Q: The target is biotin carboxylase from Gammaproteobacteria.

Target sequence: MFDKLLIANRGAIACRILRTLRTLDVKGVAVYSEADIASLHIQQADEAYSLGDGPAAQTYLVVDKILDAARESGAKAIHPGYGFLSENAAFAEACEAAGIAFVGPTPEQLRVFGLKHTARALARQHGVPLLEGTELLENLDAALAAGERVAIR

Starting minibinder: MTDKEKIEIAYDFIMRRKEGMGLSEEEVRYIFRDFEAIMAGGSSAIYRKIQLDYLNDLVNAYEEFLRSQ

A model of the two together, with the target as the first chain:
Amino acid sequence: MFDKLLIANRGAIACRILRTLRTLDVKGVAVYSEADIASLHIQQADEAYSLGDGPAAQTYLVVDKILDAARESGAKAIHPGYGFLSENAAFAEACEAAGIAFVGPTPEQLRVFGLKHTARALARQHGVPLLEGTELLENLDAALAAGERVAIR
Amino acid sequence: MTDKEKIEIAYDFIMRRKEGMGLSEEEVRYIFRDFEAIMAGGSSAIYRKIQLDYLNDLVNAYEEFLRSQ
């Protein structure tokens, strides 16, 4: 297990990742553009590193800035969240070449097959159209009543 | 319940609730991408743990939503 993971993202996704890292006793490193200096994910992280000013193209999307923050923090892994660099296979490979684990789909999955299988494909697999209202809930209710409840202990 | 079964439940929940959850179409696609990736295997343990924690949250939220109807 890594001691420290950098989250190359912001907002709700970064906060969600930080919550799980805390349960794993893994330190979370945030990055941020200066426009995001007051954001909650910074406050919830163990360390935070500025990416400077500017839009995402000059901050969150700049591979060298992300890798520099990971090296400076000593993070051995990077989670890209979603959006930004999360689907960039070249970024995933650059992380691995730098000795930093890319925590996400493999580069091959990112290039070729990762995401054509959407909720639409899943709906076809079940044979149930995605409708508003009662029919989908009834089918799911029946499945839940016949099967086990999710148990949290 | 298997992880595959939980993922199917989460898909149904997200497709029904995405607007109420404030999820953009792109955010929905990313969430499904990550669940598909862990089903395919080869994922690191920490990636899988992060996604399974979110998956459990979604299934529990859906159960609570259904009970509130």
């Amino acid at each position: 297990m890594f001691d420290k993971l950098l989250i190359a993202n912001r907002g709700a996704i970064a906060c969600r990742i930080l919550r799980t890292l805390r349960t794993l006793d893994v330190k979370g490193v945030a990055v941020y553009s200066e426009a995001d200096i007051a954001s909650l994910h910074i406050q919830q992280a163990d360390e935070a590193y500025s990416l400077g000013d500017g839009p995402a193209a000059q901050t969150y999307l700049v591979v060298d800035k992300i890798l520099d923050a990971a090296r400076e923090s000593g993070a051995k892994a990077i989670h890209p969240g979603y959006g930004f660099l999360s689907e960039n296979a070249a970024f995933a490979e650059a992380c691995e070449a730098a000795g930093i684990a890319f925590v996400g789909p493999t580069p091959e999955q990112l290039r070729v097959f990762g995401l054509k299988h959407t909720a639409r494909a899943l709906a076809r697999q079940h044979g149930v159209p995605l409708l508003e209202g009662t029919e989908l809930l009834e089918n799911l209710d029946a499945a839940l009543a016949a099967g086990e409840r999710v148990a949290i202990r | 319940m298997t992880d595959k079964e939980k993922i199917e439940i989460a898909y149904d929940f997200i497709m029904r609730r995405k607007e109420g959850m404030g999820l953009s179409e792109e955010e929905v696609r990313y969430i499904f991408r990550d669940f598909e990736a862990i089903m395919a295997g080869g994922s690191s343990a920490i990636y899988r743990k992060i996604q399974l924690d979110y998956l459990n949250d979604l299934v529990n939220a859906y159960e609570e939503f259904l009970r509130s109807q």

A: The structures and binding effects here are a prediction model's estimates, presumably sensible but not measured.

Q: Round 1 changes binder Ile46 to Met and Asn60 to Ala, both in helix 3. Ile46 rests against target Met1, Phe2, Leu24 and Val103, while Asn60 has no lasting contact. What happens?

A: Predicted binding is weaker, and the binder cannot be placed reliably. Flexible methionine may fill that hydrophobic patch less snugly than branched isoleucine, though Ala60 could also contribute.

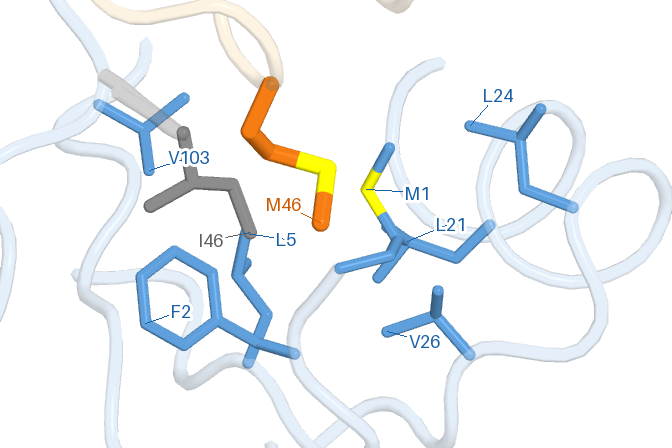
Ile46 to Met near target Phe2, Leu24 and Val103, with the old side chain gray, the new one orange and target residues blue. Dashes in these pictures mark polar contacts in a single prediction; only those that persist from model to model count as bonds in the text.

Q: Round 2 tries Tyr30 to Gln and Tyr47 to Ala. Tyr30, in binder helix 2, lies against target Tyr82, Gly83 and Glu87; Tyr47 covers target Val103, Gly104 and Pro105.

A: It ranks far lower, with no trustworthy placement. Glycine leaves the target's backbone exposed for flat rings to lie on, and losing both rings probably sacrifices that packing.

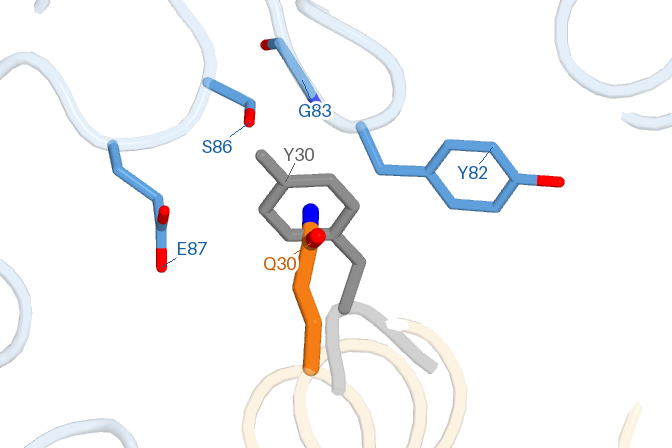
Tyr30 to Gln beside target Tyr82, Gly83 and Glu87.

Q: Round 3 pairs Ile46 to Leu with Tyr47 to Ala. Both original residues touch target Val103.

A: Predicted binding is much weaker, and the pose is uncertain. Leucine keeps the hydrophobicity but branches differently, while alanine probably leaves a gap where the ring sat.

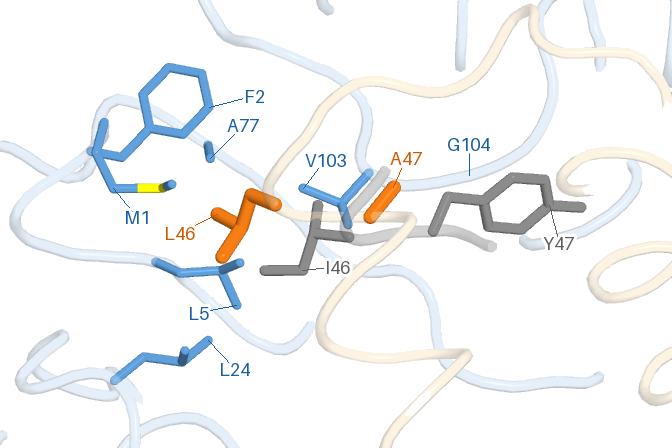
Ile46 to Leu and Tyr47 to Ala near target Phe2, Val103 and Gly104.

Q: Round 4 combines Ile46 to Met, at the target's Phe2 patch, with Gln51 to Ile. Binder Gln51 only grazes target His79.

A: This ranks far lower and yields no dependable pose. The methionine also appears in round 1, so the larger drop suggests a cost to replacing polar Gln51, although Ala60 differs too.

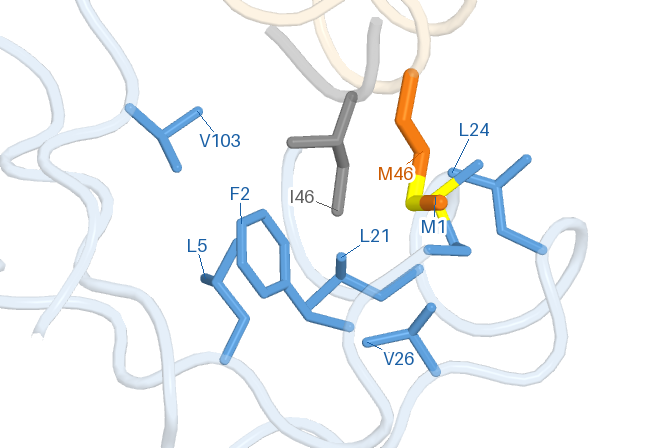
Ile46 to Met among target Phe2, Leu24 and Val103.

Q: Round 5 makes Tyr30 to Ile and Ile46 to Thr, altering the contacts with target Tyr82 and Phe2, respectively.

A: Much weaker binding is predicted, with the docking unresolved. Isoleucine lacks tyrosine's flat face, and threonine brings a hydroxyl into greasy surroundings; either could be responsible.

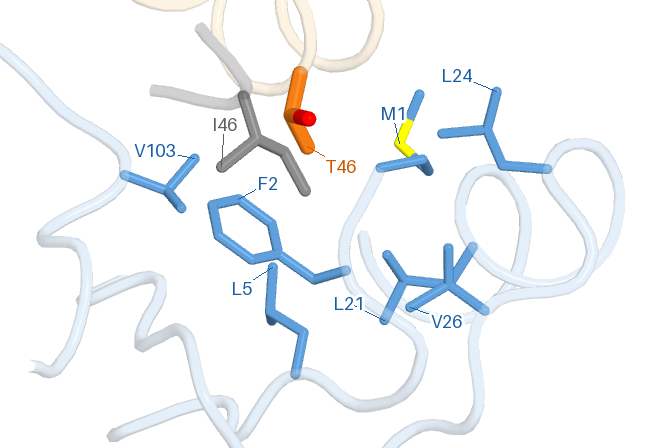
Ile46 to Thr near target Phe2, Leu24 and Val103.

Q: What about round 6, Glu36 to Leu and Ile50 to His? Binder Glu36 has no regular partner, and Ile50 nestles against target Ile17, Thr20 and His79.

A: The design ranks far lower, and its position is unclear. A polar ring plausibly fits poorly where isoleucine sat, though the substitution at 36 may share the blame.

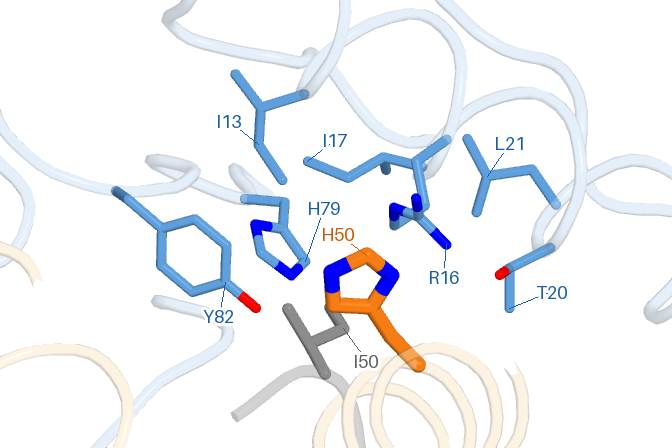
Ile50 to His near target Ile17, Thr20 and His79.

Q: Round 7 moves to binder helix 1, with Asp12 to Ser and Lys18 to Ala. Asp12 brushes target Leu136 and Leu140, and Lys18 makes no persistent contact.

A: Predicted binding is much stronger, and this becomes the incumbent. Neither new residue holds on to the target, but the binder shifts. Its Arg33 gains a hydrogen bond to the backbone of target Ser86, and its Asp57 meets target Arg16. Binder Phe32 leaves target Ala119, and Arg33 loses its salt bridge to target Glu87. Removing a charge beside leucines may help, but the credit belongs to the pair.

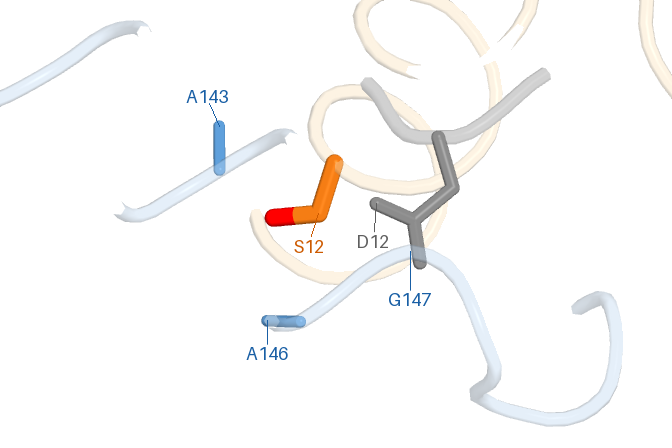
Asp12 to Ser with target Ala143, Ala146 and Gly147.

Q: Round 8 adds Asp34 to Val and Ile46 to Met. In the incumbent, Asp34 hydrogen-bonds to target Tyr82, and Ile46 still occupies the Phe2 patch.

A: It ranks far below the incumbent, without a credible pose. Valine's side chain cannot hydrogen-bond, which may compound a poorer fit at 46.

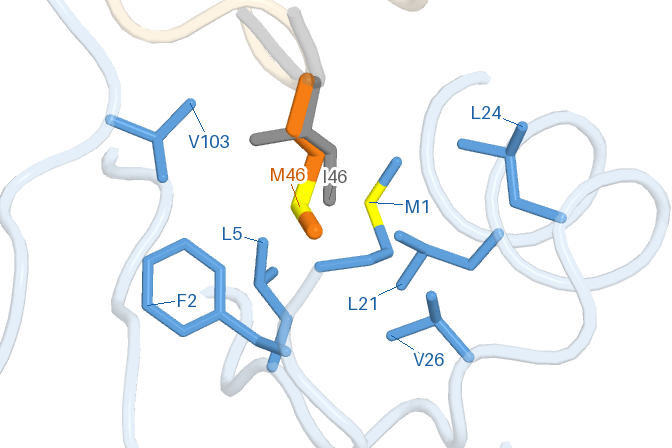
Ile46 to Met beside target Phe2, Leu24 and Val103.

Q: Round 9 tests Tyr30 to Asp and Tyr47 to Leu. Tyr30 touches target Tyr82 and Glu87 and hydrogen-bonds to the Gly83 backbone; Tyr47 lies over target Val103 and Gly104.

A: Predicted binding is far weaker, and no placement is convincing. Both rings are gone again, and aspartate may also be repelled by Glu87.

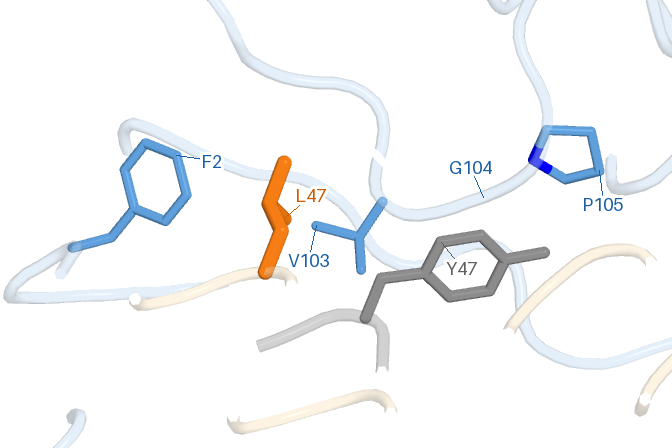
Tyr47 to Leu near target Val103, Gly104 and Pro105.

Q: Round 10 brings Arg17 to Leu and Ile50 to Glu. Binder Arg17 skims target Gly147 and Glu148, while Ile50 sits against target Ile17, Thr20 and His79.

A: The pair ranks much lower, leaving the pose in doubt. Burying a carboxylate is costly, and as with histidine, a polar residue probably suits position 50 badly. Leu17's share is unknown.

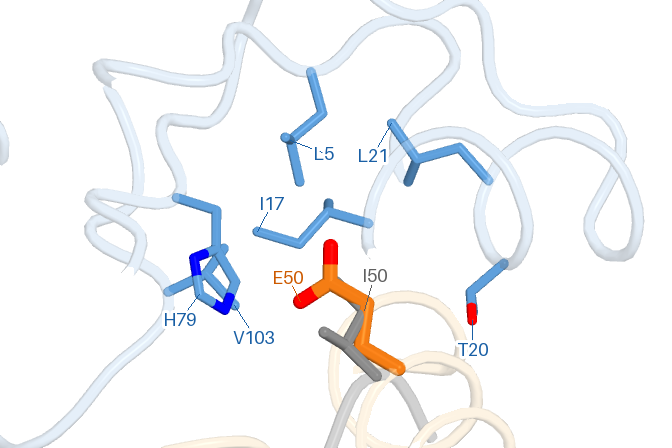
Ile50 to Glu among target Ile17, Thr20 and His79.

Q: Round 11 is Ile9 to Glu and Gln51 to Trp. Binder Ile9 contacts target Ile152, and Gln51 now hydrogen-bonds to target Tyr82.

A: Weaker binding is predicted. Glu9 touches target Val150 instead, Trp51 finds no stable partner, and binder Asp57 loses its packing against target Arg16. Giving up a hydrophobic contact and a hydrogen bond could explain the decline.

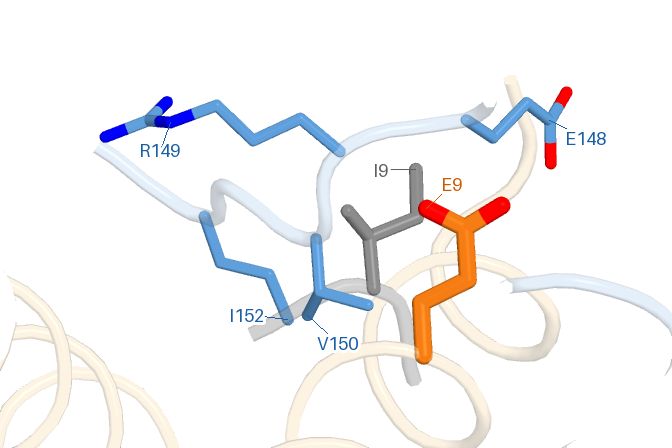
Ile9 to Glu near target Val150 and Ile152.

Q: In round 12, the substitutions are Lys6 to Arg and Phe32 to Gln. Binder Lys6 leans on target Ile152, and Phe32 on target Phe113.

A: This ranks higher and is the new incumbent. Arg6 has no consistent contact and Gln32 only grazes Phe113, but the pose shifts and binder Glu36 settles against that ring. The contacts do not clearly explain the gain.

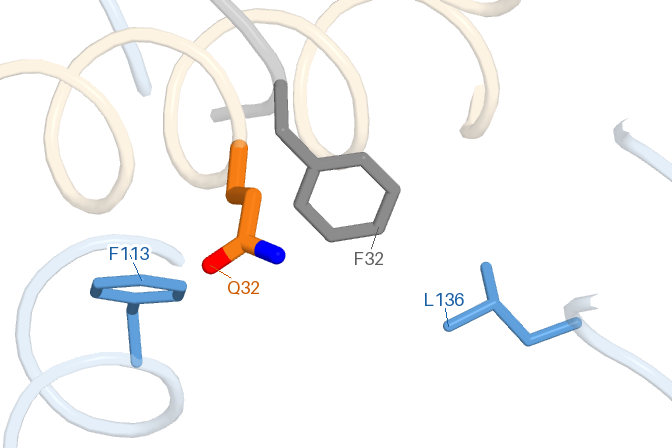
Phe32 to Gln with target Phe113 and Leu136.

Q: Round 13 tries Arg16 to Leu and Tyr30 to Lys. Binder Arg16 now forms a salt bridge with target Asp141 and touches Leu144. Tyr30 still lies along target Tyr82, Gly83 and Glu87, hydrogen-bonding to the Gly83 backbone.

A: Predicted binding is much weaker. Leu16 disengages, and Lys30 keeps only Tyr82. As the binder moves, its Arg29 loses target Glu87 and Phe113, and its Asp34 loses the bond to Tyr82. The tyrosine may brace this whole region, though the lost arginine could matter too.

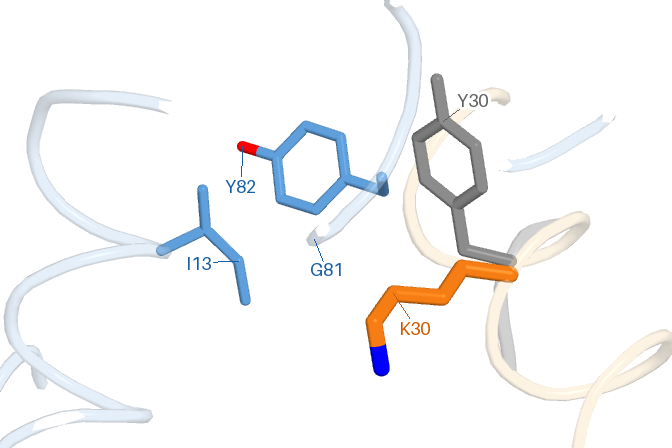
Tyr30 to Lys near target Ile13, Gly81 and Tyr82.

Q: Round 14 makes Arg16 to His and Asp57 to Pro. Binder Arg16 pairs with target Asp141, and binder Asp57 forms salt bridges with target Arg16 and Arg19.

A: It ranks far lower. Neither replacement keeps a steady contact, although binder Arg33 regains its salt bridge to target Glu87 in the shifted pose. Histidine is shorter and mostly neutral, while proline removes a charge and may kink helix 3.

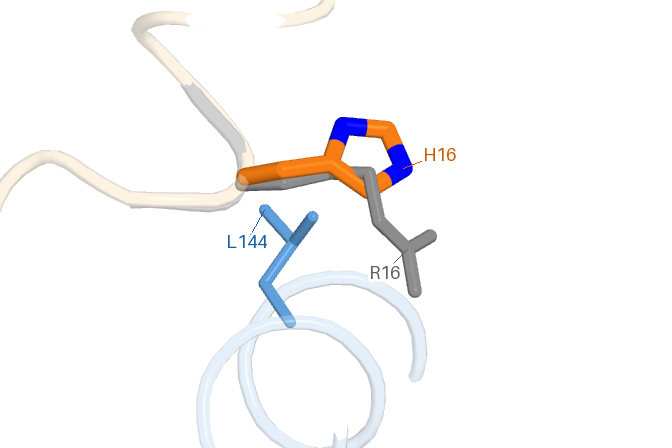
Arg16 to His in the binder, with target Leu144.

Q: Round 15 has Arg33 to Met and Asp53 to Arg. Binder Arg33 hydrogen-bonds to target Ser86 and lies against Glu87, Pro105 and Phe113. Binder Asp53 hydrogen-bonds to target Thr20.

A: Predicted binding is weaker. Met33 keeps the packing and Arg53 reaches target Thr20, Thr23 and Leu24, but both lose their hydrogen bonds. The binder shifts, gaining a salt bridge from its Glu27 to target Arg16 while losing that from its Glu36 to target Lys116. Packing alone apparently does not replace the polar contacts.

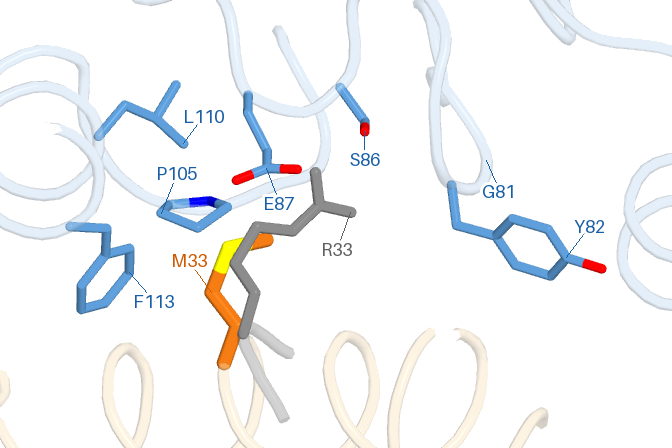
Arg33 to Met near target Ser86, Glu87, Pro105 and Phe113.

Q: Round 16 tests Ile46 to Phe and Tyr47 to Val. Ile46 touches target Phe2, Leu24 and Val103, and Tyr47 spans target Val103 to Pro105.

A: The result ranks much lower. Phe46 reaches target Met1 and Leu5 but leaves Leu24, and Val47 makes only glancing contacts. Binder Glu26 and Glu27 meet target Tyr82, while Tyr30 loses target Gly83 and Glu87. Redistributing bulk in helix 3 seems to dislodge helix 2.

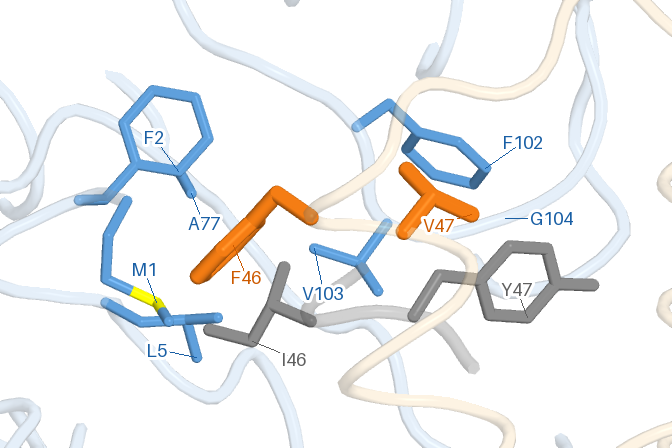
Ile46 to Phe and Tyr47 to Val near target Phe2, Leu5 and Val103.

Q: Which design is best overall?

A: The round 12 design, carrying Lys6 to Arg, Asp12 to Ser, Lys18 to Ala and Phe32 to Gln. It ranks far above the start, and its interface is predicted with confidence.

Final sequence: MTDKERIEIAYSFIMRRAEGMGLSEEEVRYIQRDFEAIMAGGSSAIYRKIQLDYLNDLVNAYEEFLRSQ

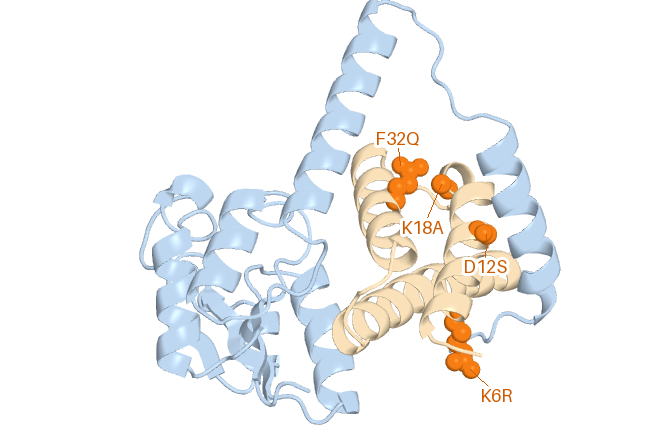
The final complex, with the target pale blue, the binder pale orange and side chains differing from the start as orange spheres.

Q: What does this target want from a binder?

A: The predictions favor branched hydrophobic residues in helix 3: Ile46 against target Phe2, Leu24 and Val103, and Ile50 against target Ile17, Thr20 and His79. They favor flat rings over the glycine-containing loops, with Tyr30 at target Gly83 and Tyr47 at target Gly104.

Around these, they favor matched polar partners. Binder Asp34 and Gln51 bond to target Tyr82, Arg33 to target Ser86, and Asp53 to target Thr20. Salt bridges join binder Arg16, Arg29, Glu36 and Asp57 to target Asp141, Glu87, Lys116 and the Arg16/Arg19 pair, respectively.

Since substitutions come in pairs, each position's role is inferred. Still, the predictions argue against reshaping 46, making 50 polar, removing either tyrosine or stripping those polar partners. The predicted gains come from substitutions at the interface's margins that leave this core intact.